The starting design is an 83-residue minibinder, modelled against a DsbA family protein from Actinomycetota. It rests on the target mainly through its second and fourth helices, with some extra contact from the loop at its tail.

Target sequence: MTVVEVFADITCPFAHAGLHRWCDARDRSGRSDIALKVRAWPLEIINGQALEGASVAHKVELLAEVFPALFVGFAPDAFPATTLPALALTNAAYRADIATGERVALALRDAVFIEGRDVADAQVLADVALAHGLGGYESVDERAVLADLEEGRSRGVVGSPHYFVGAAATFCPGLEIEHRHEDLDIHLAGERFREFLDACFAAPA

Starting design: NDFDFDAEEFLKKFKKADPKEKREKLRDLLKRIKNKDDAISIIRKLSKALDDDDDDDDDDEVRSELESFIYYLLKRLENNRGF

The binder's second helix lies along the target's stretch from Glu61 to Val72, where the binder's Pro19, Lys22, Arg23, Leu26 and Arg27 all make contact. The fourth helix reaches the edge of that patch and continues across the target's His20, Asp24 and Arg28 to Asp110, Ile114 and Glu115. The tail settles near the target's Ala131 and His132.

All structures and changes in binding described here come from computer prediction, and none is a laboratory measurement. Each mutant is built on the current lead, the best design so far, and compared with it.

Q: The binder's Leu30, in the second helix, only grazes the target's Val72 and Ile114. What happens on changing leucine 30 to phenylalanine?

A: Predicted affinity falls sharply, and the starting design remains the lead. The mutant has no reliable docked position, so there are no new contacts to inspect. The larger ring may be awkward in this particular design, but the contacts don't show why.

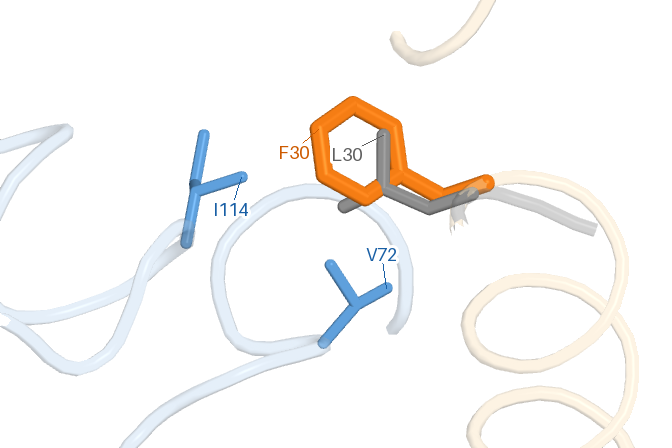
Leucine 30 to phenylalanine beside the target's Val72 and Ile114, with the old side chain in gray, the new one in orange and target residues in blue. Throughout, dashed lines are the polar contacts of just the one model drawn; the text goes by what most predictions agree on, which may be fewer bonds.

Q: In the binder's tail, Arg81 forms a salt bridge with the target's Glu115, rests against Ala131 and sits near the like-charged Arg117. How does arginine 81 to valine fare?

A: Predicted affinity falls, and the swap is dropped. Valine keeps the contact with the target's Ala131 but cannot pair with Glu115. Losing that attraction may cost more than is gained by relieving the repulsion from the target's Arg117.

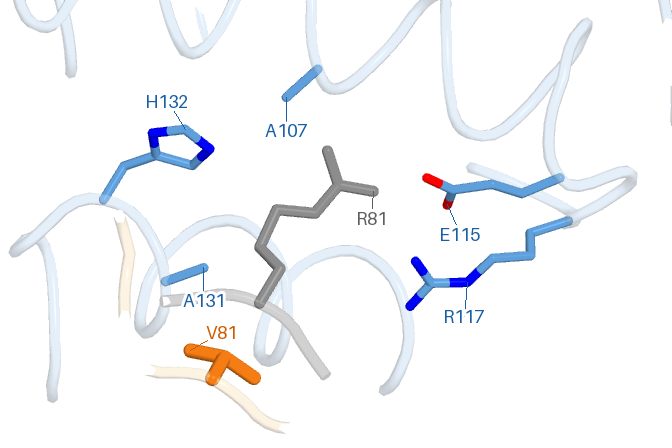
Arginine 81 to valine, with the target's Glu115, Arg117, Ala131 and His132.

Q: The binder's Arg23, in the second helix, makes a salt bridge with the target's Glu61, lies against Ala64 and Phe71, and hydrogen bonds to the Phe71 backbone. What does arginine 23 to tyrosine do?

A: It brings a large fall in predicted affinity, leaving the lead unchanged. No trustworthy pose emerges. Tyrosine offers a broad surface for packing, but it has no positive charge for the target's Glu61, and its rigid ring probably cannot follow arginine's path to the backbone.

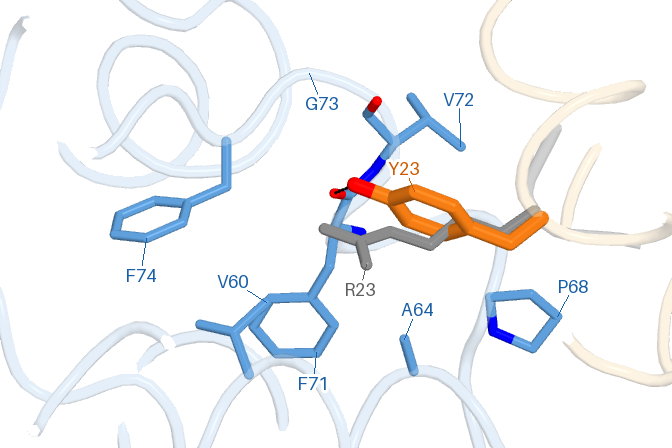
Arginine 23 to tyrosine, with the target's Ala64, Pro68, Phe71 and Val72.

Q: With the binder's Arg23 still bridging the target's Glu61 and Phe71, what about arginine 23 to valine?

A: Predicted affinity again falls steeply, and arginine stays. Valine touches only the target's Pro68. It appears too short to reach the old partners, and it has no polar group to offer them.

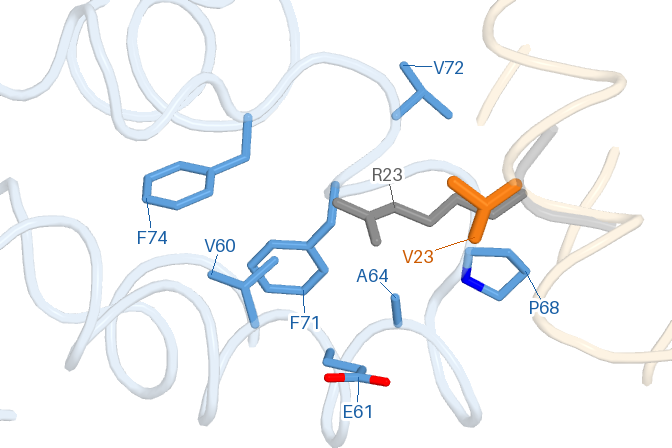
Arginine 23 to valine, with the target's Glu61, Ala64, Pro68 and Phe71.

Q: And arginine 23 to lysine, which puts a different positive side chain where the binder meets the target's Glu61, Ala64 and Phe71?

A: This too makes predicted affinity fall a long way, so the starting design holds its place. The model cannot dock the mutant with confidence. Charge alone is evidently not enough. Taken together, the swaps here suggest that the site needs arginine's reach and its flat guanidinium group, which can pair with an acid and bond to a backbone carbonyl at once.

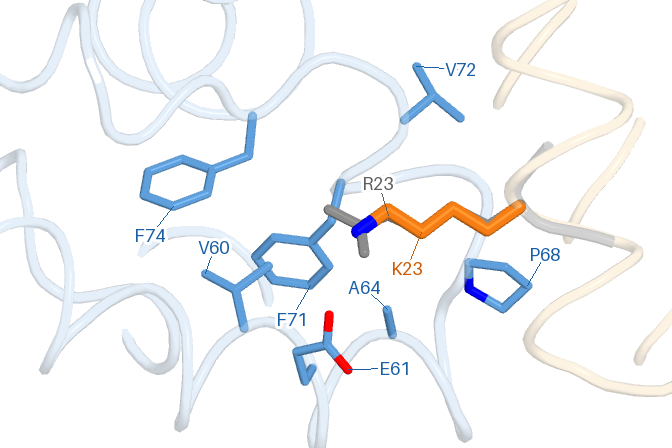
Arginine 23 to lysine, with the target's Glu61, Ala64, Phe71 and Val72.

Q: The binder's Glu65, in the fourth helix, leans on the target's Pro68. What comes of glutamate 65 to glutamine?

A: Predicted affinity rises, and this mutant becomes the current lead. Gln65 keeps the Pro68 contact and adds a hydrogen bond to the backbone of the target's Val66. Farther along the helix, the binder's Tyr71 now touches and hydrogen bonds to the target's Asp27.

Glutamine is nearly the same shape as glutamate, but its amide can donate a hydrogen bond to a backbone carbonyl, which a charged carboxylate cannot. That is a likely source of the gain. Shedding a negative charge near the target's own Glu65 may also help.

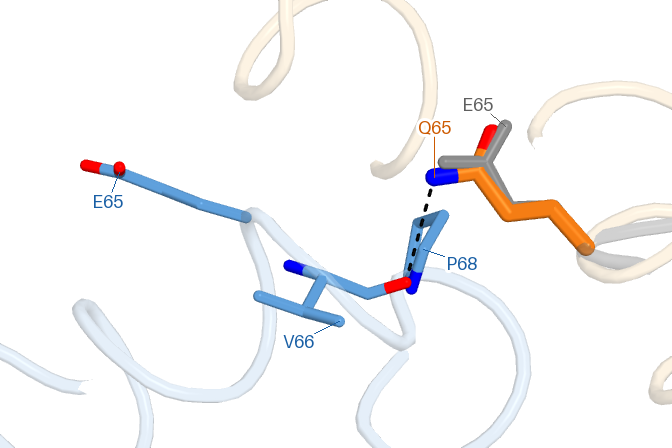
Glutamate 65 to glutamine, with the target's Glu65, Val66 and Pro68.

Q: In the lead carrying Gln65, the binder's Leu30 still only brushes the target's Val72 and Ile114. How does leucine 30 to phenylalanine behave in this setting?

A: Predicted affinity holds about steady, and the swap is not kept. Phe30 packs against the target's Val72 while the binder's Leu26 loses its contact there, which looks like an even trade. The contacts don't explain why the same swap fares so much worse in the starting design, but the contrast warns against judging a residue in only one background.

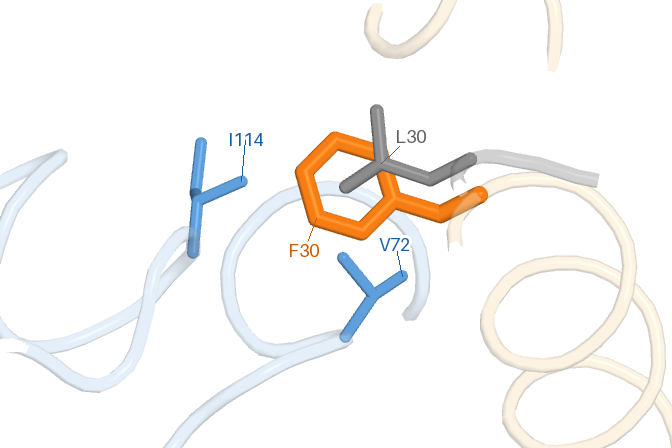
Leucine 30 to phenylalanine in the Gln65 design, with the target's Val72 and Ile114.

Q: In the current lead, the binder's Lys75, in the fourth helix, hydrogen bonds to the target's His20. What is the effect of lysine 75 to arginine?

A: Predicted affinity rises, giving a new lead with both Gln65 and Arg75. The arginine forms salt bridges with the target's Asp24 and Asp27, hydrogen bonds to the Cys23 backbone, and packs against Cys23 and Leu106. The His20 bond disappears, as do the binder's Leu26 contact with the target's Val72 and its Tyr71 bond to the target's Asp27.

The target's Asp24 and Asp27 lie about a helical turn apart. Arginine spreads its charge over a wide group of hydrogen bond donors, so it probably spans these acids better than lysine's compact tip can.

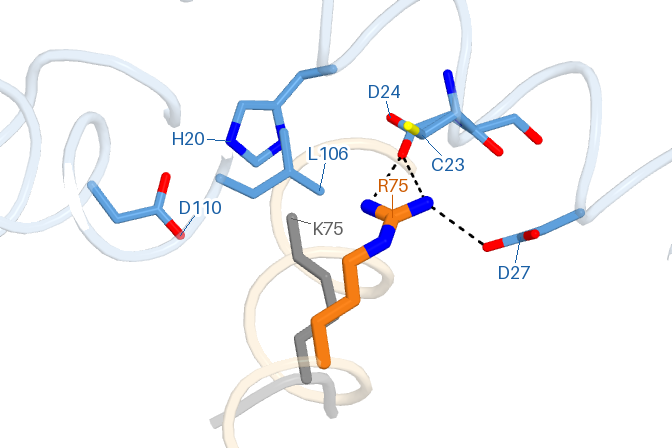
Lysine 75 to arginine, with the target's His20, Cys23, Asp24, Asp27 and Leu106.

Q: The binder's Ser68, also in the fourth helix, makes faint contact with the target's Asp24, Ala69 and Leu70. Does serine 68 to threonine make a difference?

A: Predicted affinity is essentially unchanged, so serine stays. Threonine does pack against the target's Leu70. There seems to be room for its extra methyl group, but so small an addition may bury too little surface to matter.

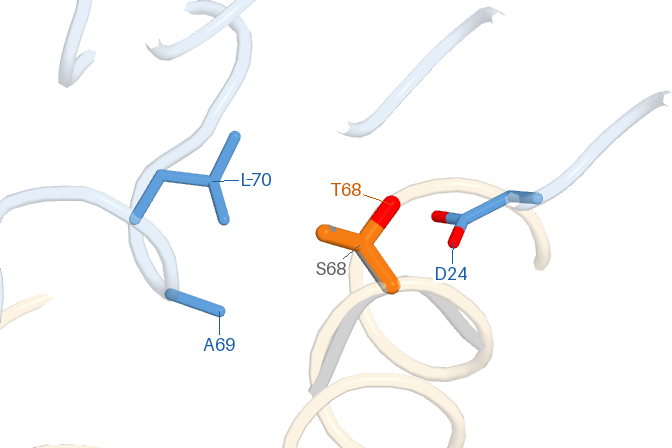
Serine 68 to threonine, with the target's Asp24, Ala69 and Leu70.

Q: Back in the second helix, the binder's Lys22 rests on the target's Pro68. Where does lysine 22 to arginine leave the design?

A: About where it was in predicted affinity, and the lead stands. Arg22 rests on the same proline, which presumably suits the hydrocarbon stem of either residue and offers no charge to pair with.

In the binder's tail, Asn80 leaves the target's Ala131, and Arg81 recovers its salt bridge with the target's Glu115, which has lapsed in the current lead. Its return brings no net gain, so its importance is uncertain.

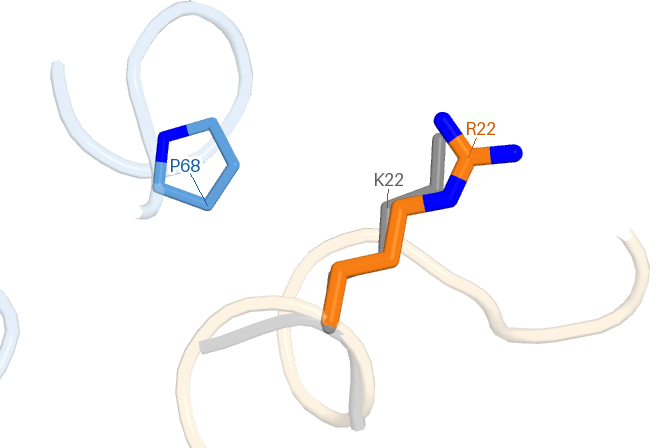
Lysine 22 to arginine, with the target's Pro68.

Q: The binder's Tyr71, in the fourth helix, now lies against the target's Asp24. What follows from tyrosine 71 to asparagine?

A: There is little change in predicted affinity, and the swap is set aside. Asn71 hydrogen bonds to the target's Asp24, and its neighbours rearrange. The binder's Arg75 gives up the target's Cys23 for contact with His20 and a salt bridge with Asp110. The binder's Tyr72 gains packing on the target's Glu115, while its Glu67 loses a salt bridge with the target's Arg28. Gains and losses appear to cancel, suggesting that this position does not require a ring.

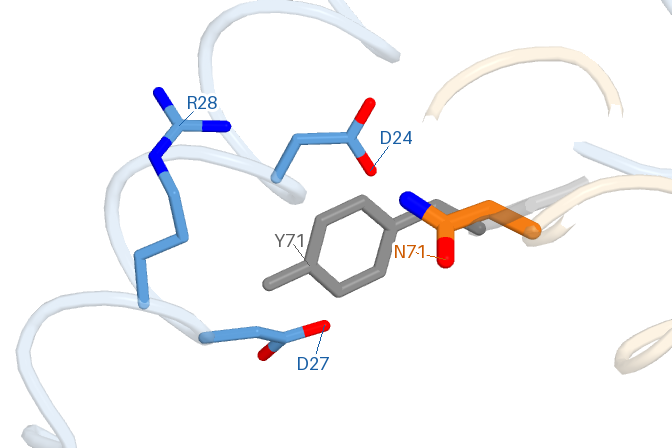
Tyrosine 71 to asparagine, with the target's Asp24, Asp27 and Arg28.

Q: The binder's Phe14, in the first helix, just reaches the target's Pro68. How does the design respond to phenylalanine 14 to leucine?

A: Predicted affinity stays level, and the current lead is retained. Leucine makes no lasting contact with the target. The original touch was probably too light for its loss to register.

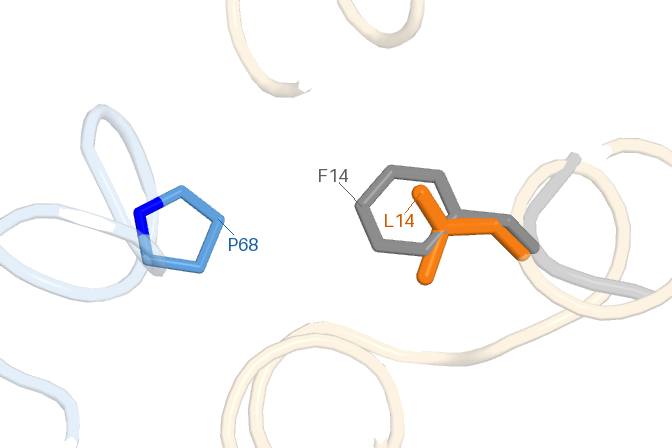
Phenylalanine 14 to leucine, with the target's Pro68.

Q: The binder's Tyr72, in the fourth helix, packs against the target's Asp110 and Ile114 and hydrogen bonds to Glu115. What does tyrosine 72 to tryptophan bring?

A: Predicted affinity falls, so tyrosine remains. Trp72 keeps the contact with the target's Ile114 but hydrogen bonds to Asp110 in place of Glu115. Elsewhere, the binder's Glu67, Arg75 and Asn79 lose their contacts with the target's Arg28, Leu106 and Ala131, respectively. The wider ring, with its donor in a different place, may nudge the whole helix out of its preferred seat.

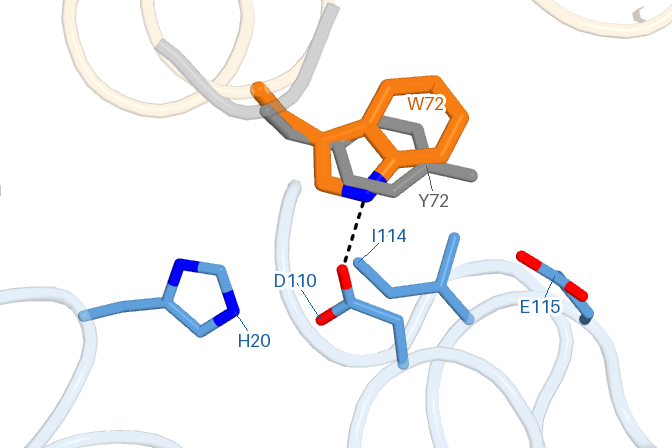
Tyrosine 72 to tryptophan, with the target's His20, Asp110, Ile114 and Glu115.

Q: The binder's Phe14 still sits at the fringe of the target's Pro68. What happens with phenylalanine 14 to methionine?

A: Predicted affinity neither rises nor falls appreciably, and the swap is not adopted. Like leucine, methionine finds no consistent partner on the target, which fits a position that contributes little to the interface.

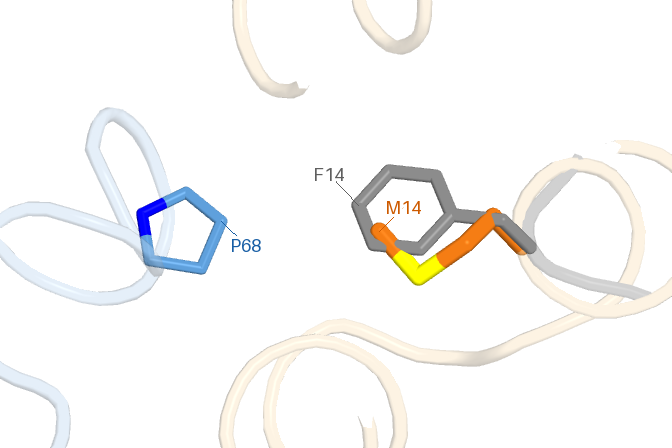
Phenylalanine 14 to methionine, with the target's Pro68.

Q: The binder's Leu26, in the second helix, sits against the target's Pro68 and Ala69. How does leucine 26 to tryptophan turn out?

A: Predicted affinity falls, and leucine is kept. Trp26 touches the same target residues, so its bulk wins no new partner. The binder's Tyr71 gains a hydrogen bond to the target's Arg28 backbone, and its Arg81 pairs with the target's Glu115 again. These contacts do not account for the decline, though the large ring may crowd a spot that leucine fills adequately.

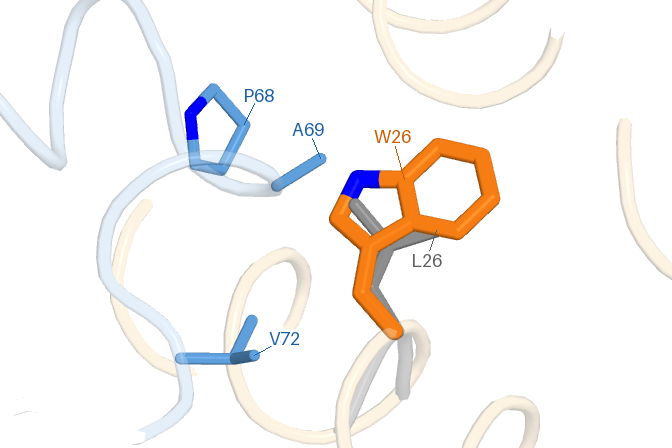
Leucine 26 to tryptophan, with the target's Pro68, Ala69 and Val72.

The best design overall carries two swaps, glutamate 65 to glutamine and lysine 75 to arginine. Its predicted affinity is far above that of the starting design, and its interface is modelled with confidence.

Final design: NDFDFDAEEFLKKFKKADPKEKREKLRDLLKRIKNKDDAISIIRKLSKALDDDDDDDDDDEVRSQLESFIYYLLRRLENNRGF

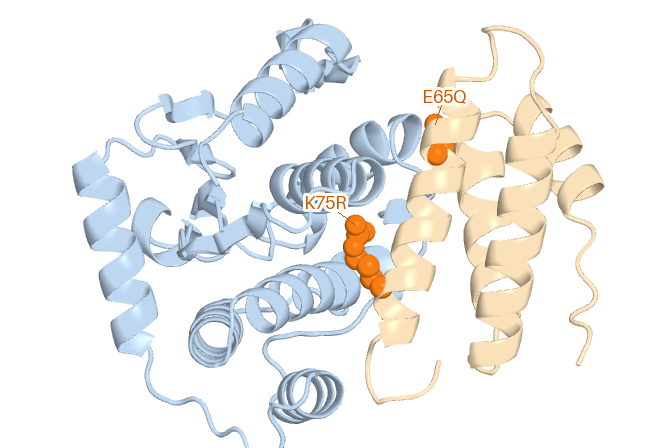
The final complex, with the target in pale blue, the binder in pale orange and the changed side chains, Gln65 and Arg75, as orange spheres.

On this target, the predictions favor polar side chains placed to meet acids and exposed backbone. They favor arginine at binder position 23, linking the target's Glu61 and Phe71, and arginine at 75, spanning the target's Asp24 and Asp27. At binder position 65 they prefer a neutral amide that can bond to the target's Val66 backbone. Tyrosine suits binder position 72, facing the target's Ile114 and Glu115, and leucine suits 26, over the target's Pro68 and Ala69. Arginine does better than valine at binder position 81, although its salt bridge comes and goes.

Binder positions 14, 22, 68 and 71 tolerate the swaps tried without any predicted benefit. The predictions argue against replacing the binder's Arg23, even with lysine, and against adding aromatic bulk: tryptophan at 26 or 72 lowers predicted affinity, and phenylalanine at 30 is neutral at best.